Interviewer: The target is the immunity protein Imm1 from Burkholderiaceae: MIEALKMQYFGGACEMHARQELEAALAQWSGVANDYWLSHGNAKFPALAVMANGPLATAHYFPDARHPGFISIGNVNGLDPEGTSTFFLTDTETTDVANYRVIPIEVAWEAAREFAECSRRPNCIEWIEL

The starting design is a 91-residue minibinder: MSFEDDDDDDDEEEKLQFALAIARIILEEAYEKLEKKDKKIKNPKAAKKLDAAFKALIRLGLYLVRNDDFDDDEIVEAPEEMIERVIKAAQ

Where do they meet?

Designer: Binder helix 2 lies across target strands bearing D35, W37, M51, H60 and F62, beside the loop residue F45. Helix 3 meets the target's R66–P68 loop, and helix 1 touches its T90 and E93. All structures and binding outcomes here are computed, not measured. Each candidate is compared with the baseline, the best design so far.

Interviewer: What happens in helix 2 with K to E at position 49, A to Y at 52 and L to Y at 60?

Designer: Predicted binding is greatly reduced. Originally, K49 hydrogen-bonds to the target's E129 backbone, A52 meets target L130, and L60 rests against target F45 and F62. The tyrosines may be too bulky, but no reliable complex emerges to show it.

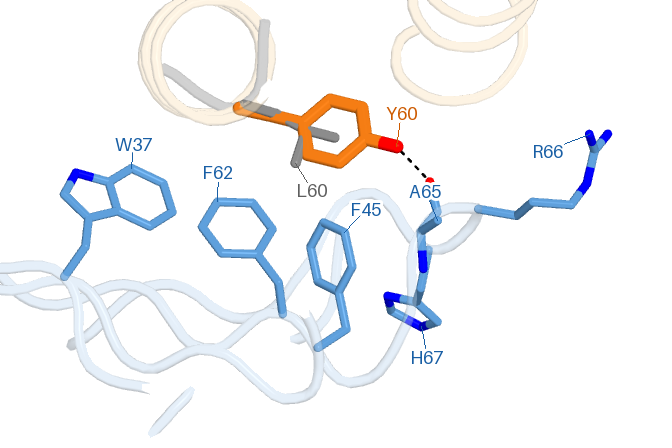
L to Y at position 60, with the old side chain gray, the new one orange, and target residues including F45 and F62 blue. Only one of the repeated predictions is pictured each time, with dashes for its possible hydrogen bonds; the text follows the consensus of the predictions, so the two can differ.

Interviewer: And Y to L at position 63, L to F at 64 and N to S at 67?

Designer: This candidate underperforms badly in silico. Y63 normally nestles among target W37, K44, F45 and A47 and hydrogen-bonds to the K44 backbone, while L64 touches target F45 and N67 bonds to target Q8. The edits probably disrupt that cluster, though the new placement is uncertain.

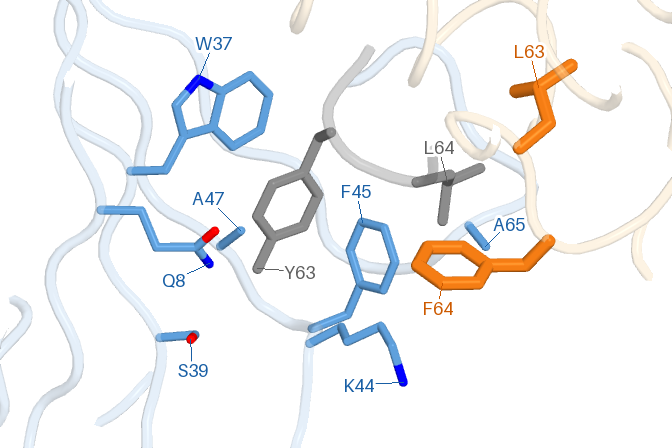
Y to L at position 63 and L to F at 64, overlaid on the earlier pose near target W37, K44 and F45.

Interviewer: How about Y to I at position 63 with A to P at 89?

Designer: The predicted effect is strongly negative, again without a trustworthy pose. Isoleucine lacks the tyrosine's ring and hydroxyl. Binder A89 has no lasting target contact, but proline could distort helix 3, so either edit may contribute.

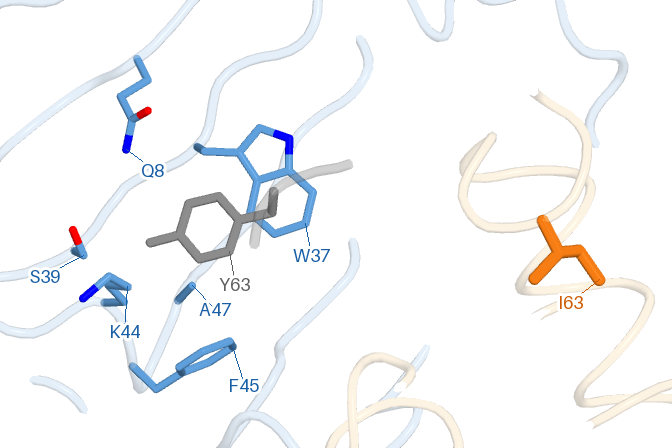
Y to I at position 63, overlaid on the earlier pose near target W37, K44 and F45.

Interviewer: What of L to V at position 60 and R to Y at 66?

Designer: It is expected to be a weaker binder. The shorter valine still reaches target F62 but loses F45. Binder R66 hydrogen-bonds to the target's L89 backbone, whereas tyrosine only grazes target Q8 and T90. The starting design remains the baseline.

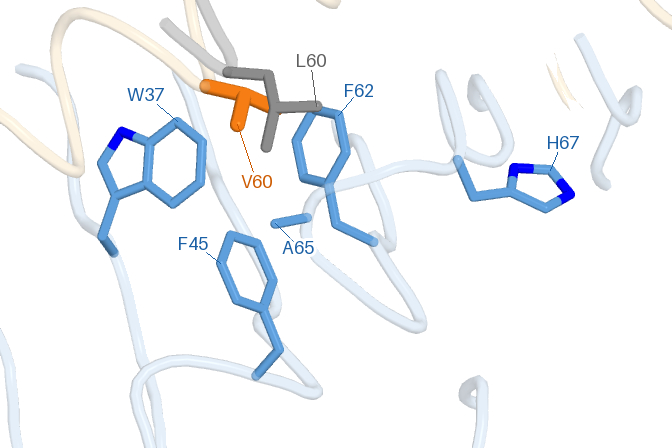
L to V at position 60, near target F45 and F62.

Interviewer: And F to Y at position 70, in a loop, with R to H at 85, in helix 3?

Designer: Predicted binding improves, and both edits enter the baseline. Neither ring at 70 consistently meets the target. H85 keeps the packing against target H67 and P68, but gives up arginine's hydrogen bond to H67 and salt bridge to target E129. These contacts don't explain the gain.

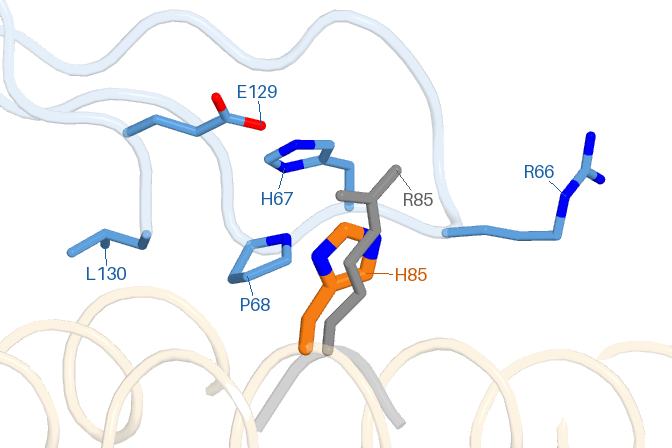
R to H at position 85, near target H67, P68 and E129.

Interviewer: What comes of K to H at position 55 and N to S at 67?

Designer: Predicted binding is essentially unchanged, so neither is kept. H55 trades lysine's bond to the target's D96 backbone for packing against target M51 and T95 and hydrogen bonds to T95 and R101. Serine loses the bond to target Q8. Gains and losses may cancel.

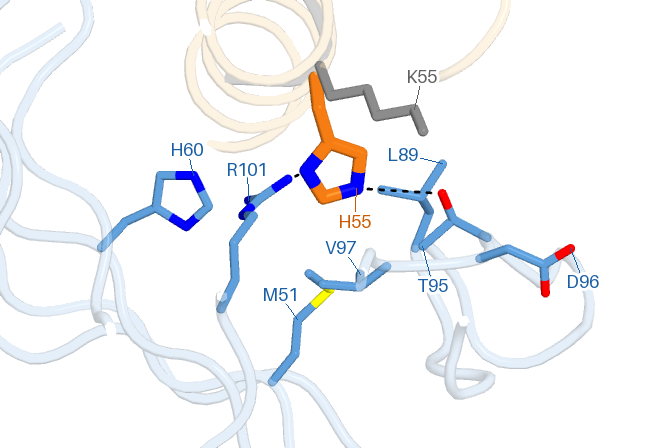
K to H at position 55, near target M51, T95, D96 and R101.

Interviewer: How do K to E at position 48 and H to Y at 85 fare?

Designer: They underperform in silico. Position 48 loses a faint contact with target Y100. The larger ring at 85 retains target P68 but not H67, suggesting a poorer fit to that loop. Binder R59 also loses its hydrogen bond to target H60.

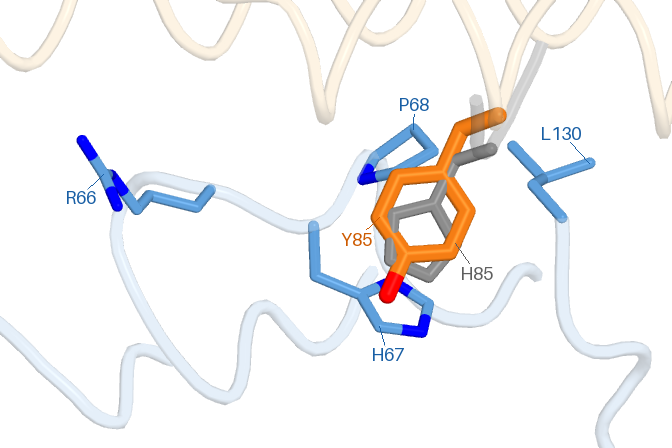
H to Y at position 85, near target H67 and P68.

Interviewer: And R to M at position 66 with D to N at 69?

Designer: The predicted effect is negative. Methionine's side chain cannot donate arginine's hydrogen bond to the target's L89 backbone, and it finds no other regular partner. That seems the likelier cause, since loop position 69 just brushes target K44 either way, although it does lose a complementary charge.

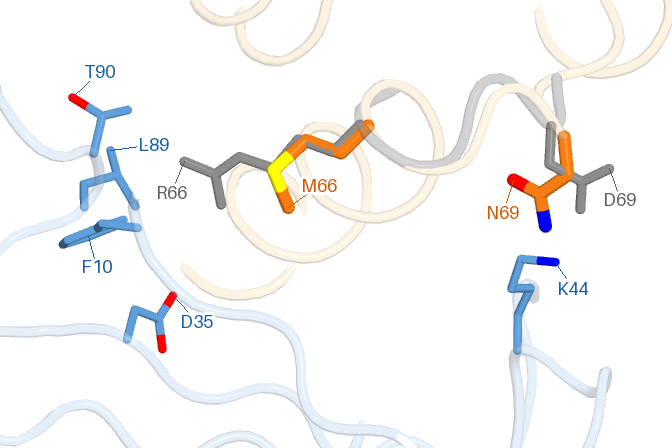
R to M at position 66 and D to N at 69, near target K44 and L89.

Interviewer: What about A to S at position 56, L to Y at 57 and E to Q at 81?

Designer: Predicted binding is reduced. S56 adds hydrogen bonds to target H60 and the P68 backbone, and Y57 leans more fully on P68. However, Q81 loses glutamate's packing and salt bridge with target R66, and binder M82 parts from target R66 and H67. Loosening helix 3 may outweigh the additions.

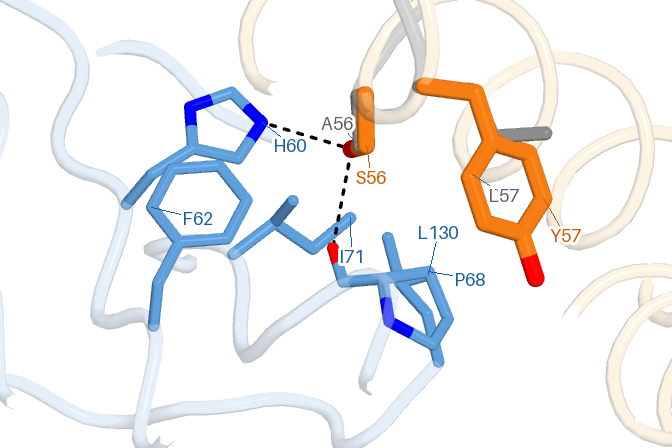
A to S at position 56 and L to Y at 57, near target H60 and P68.

Interviewer: And L to Y at position 20, in helix 1, with A to N at loop position 78?

Designer: This candidate outperforms the baseline in silico and replaces it. Y20 gains a glancing contact with target L89, while N78 loses alanine's marginal contacts with target A65 and R66. Such small differences leave the improvement unexplained.

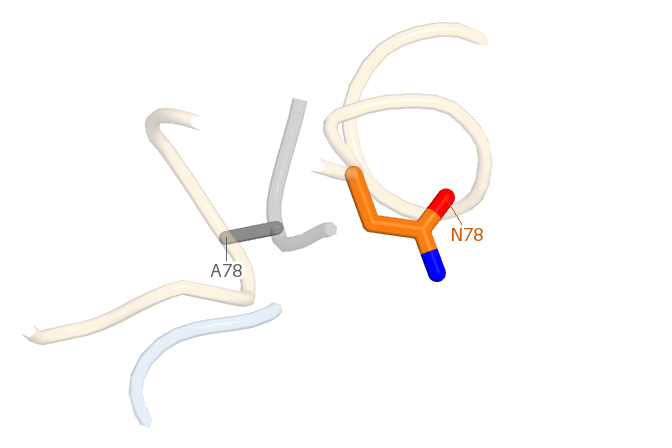
A to N at position 78, with the old binder overlaid on the new pose and no target residue close enough to draw.

Interviewer: What follows from K to E at position 55, R to K at 59 and E to D at 74?

Designer: The predicted effect is positive, and all three carry forward. Where lysine only skims target D96, E55 hydrogen-bonds to target T95 and pairs with R101. K59 keeps the salt bridge to target D35 and packing against W37, M51 and H60, losing the H60 hydrogen bond but adding L89. In the binder's loop, D74 turns a slight contact with target R66 into a salt bridge. Better charge matching plausibly helps, though no edit is isolated.

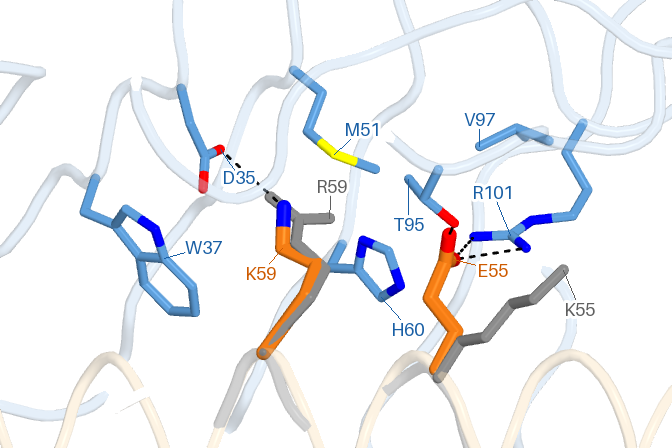
R to K at position 59 and K to E at 55, near target D35, W37, T95 and R101.

Interviewer: How about A to L at position 52 and L to A at 60?

Designer: It is expected to be a much weaker binder. L52 reaches target I71 and R101 as well as L130, but A60 loses target F45, and E55 loses its bond to target T95. Extra contact at one spot apparently cannot replace hydrophobic packing at another.

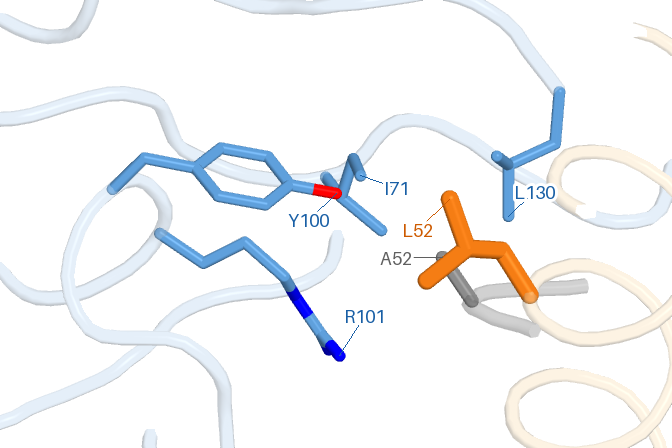
A to L at position 52, near target I71, R101 and L130.

Interviewer: And L to A at position 60 with K to R at 59?

Designer: Predicted binding is reduced. Arginine restores the hydrogen bond to target H60 but no longer packs against it. A60 again misses target F45, and the bond from E55 to target T95 disappears. The shared alanine is a reasonable suspect.

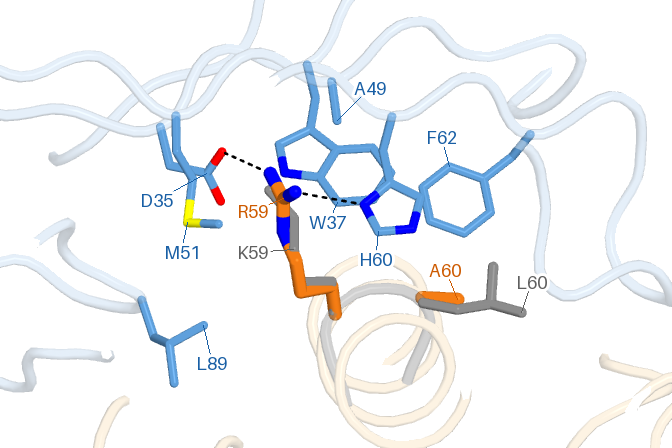
K to R at position 59 and L to A at 60, near target D35, H60 and F62.

Interviewer: What of D to S at position 8, K to E at 48 and E to K at 84?

Designer: The predicted effect is about neutral, and the baseline stays. Positions 8 and 84 make no persistent target contact before or after. E48 has less contact with target Y100 than lysine does, while binder A89 picks up target L130, perhaps compensating.

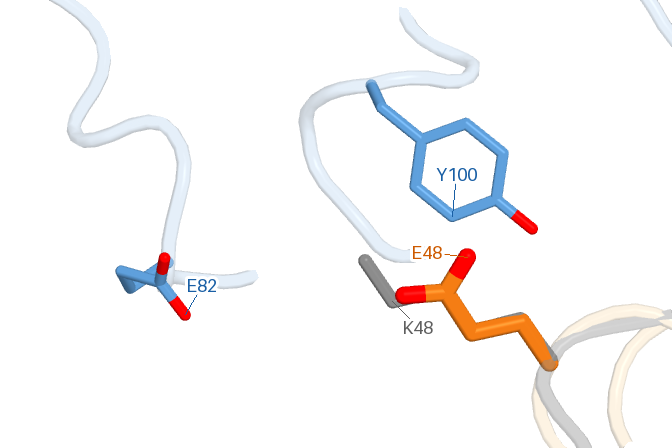
K to E at position 48, near target E82 and Y100.

Interviewer: And K to R at position 59, L to A at 60 and E to A at 81?

Designer: This underperforms severely in silico. Contacts with target F45 and T95 are lost again, R59 no longer engages target H60, and A81 scarcely reaches target R66, where glutamate packs. The first two edits cost less without the third, suggesting that E81 matters, at least in this setting.

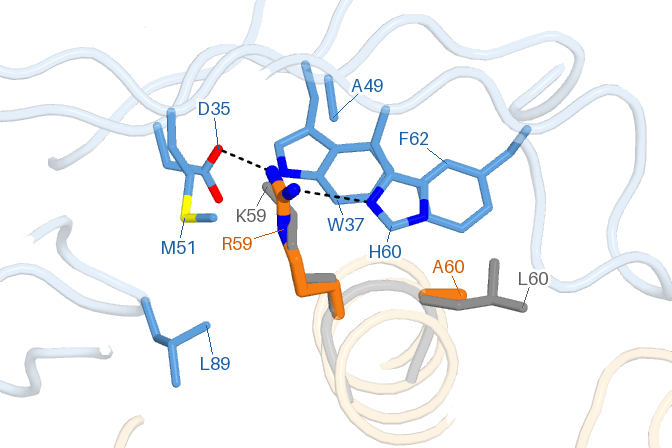
K to R at position 59 and L to A at 60, near target W37, M51 and F62.

Interviewer: What happens with A to G at position 30, A to L at 52 and L to A at 60?

Designer: Predicted binding is sharply reduced. L52 adds target R101, but the contacts with target F45 and T95 disappear. Position 30 stays off the interface. Glycine might destabilize helix 1, though the other two edits produce a large drop without it.

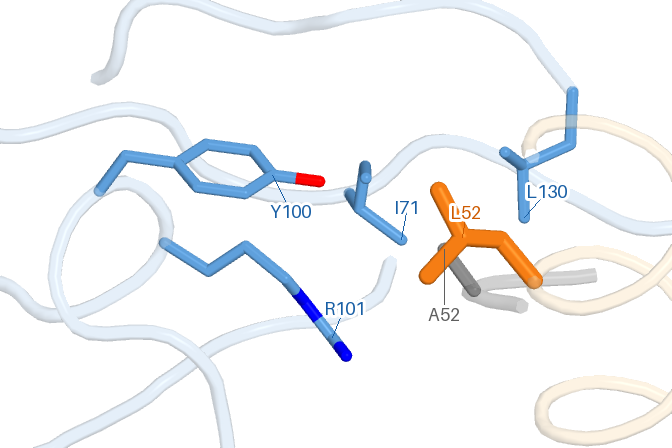
A to L at position 52, near target R101 and L130.

Interviewer: How do A to G at position 52 and E to D at 81 fare?

Designer: The predicted effect is negative. D81 still packs against target R66 and forms a salt bridge with it. Glycine, however, gives up most of alanine's contact with target L130, and K49 loses its bond to the target's E129 backbone. The missing methyl group or a more flexible helix could be responsible.

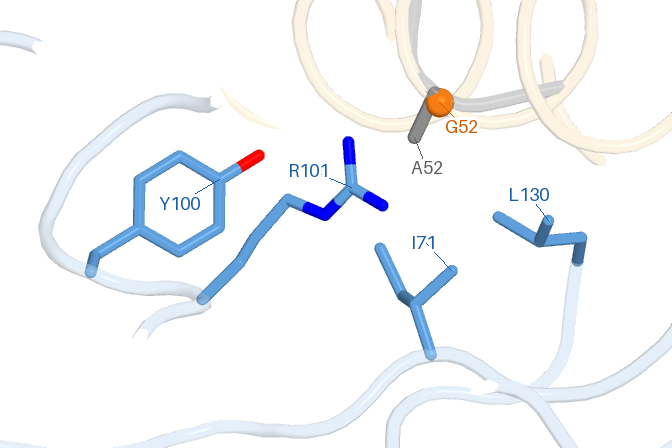
A to G at position 52, near target R101 and L130.

Interviewer: And K to Y at position 49 with E to G at 55?

Designer: Predicted binding is roughly unchanged, so neither is adopted. Y49 keeps target I128 but loses the E129 backbone bond, and glycine abandons target T95 and R101. Binder A52 and A56 also lose packing, while A89 gains target L130. The contacts don't readily explain this tolerance, which cautions against calling E55 essential.

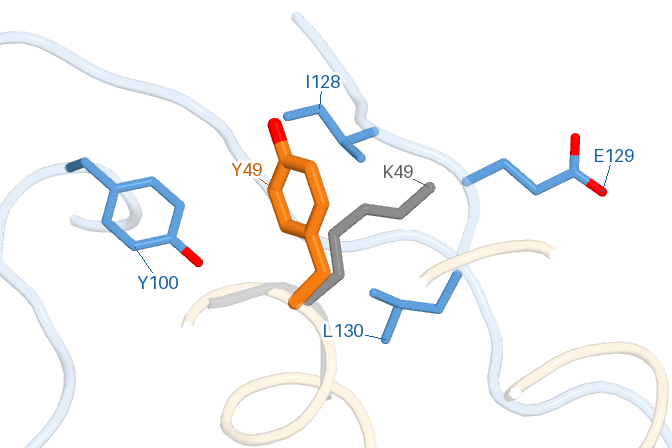
K to Y at position 49, near target I128 and E129.

Interviewer: Which design comes out best overall?

Designer: The one carrying Y20, E55, K59, Y70, D74, N78 and H85. It is expected to be a much stronger binder than the starting design, and its interface is confidently predicted. Its sequence is: MSFEDDDDDDDEEEKLQFAYAIARIILEEAYEKLEKKDKKIKNPKAAKKLDAAFEALIKLGLYLVRNDDYDDDDIVENPEEMIEHVIKAAQ

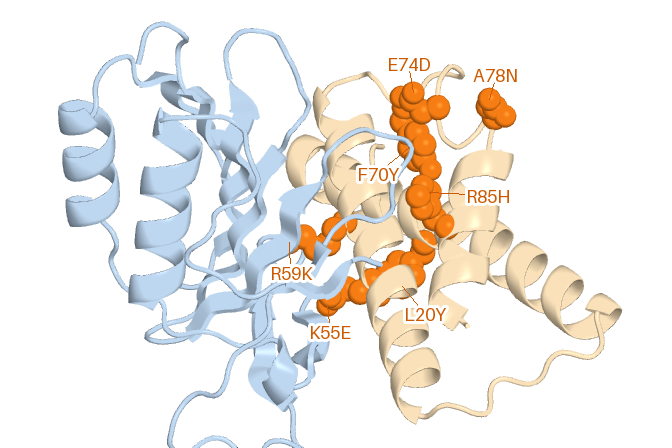
The final complex, with the target pale blue, the binder pale orange, and side chains that differ from the start as orange spheres.

Interviewer: So what does this target want from a binder?

Designer: The predictions favor a helix that covers the target's aromatic patch: tyrosine at 63 against W37 and F45, leucine at 60 spanning F45 and F62, and leucine at 64 alongside. Alanines at 52 and 56 fit against target L130 and F62.

Around that core, they favor complementary polar groups. Lysine at 59 pairs with target D35 while its aliphatic stem packs nearby, arginine at 66 bonds to the target's L89 backbone, and asparagine at 67 bonds to target Q8. Acidic residues at 74 and 81 suit target R66, and histidine at 85 suits target H67 and P68. Glutamate at 55 complements target R101 but appears replaceable.

Most edits come in groups, so individual blame is tentative. Still, the predictions argue against aliphatic replacements at 63, shrinking or enlarging 52 or 60, and removing the charge at 66 or 81. They favor preserving the packing on target F45 over adding contacts elsewhere.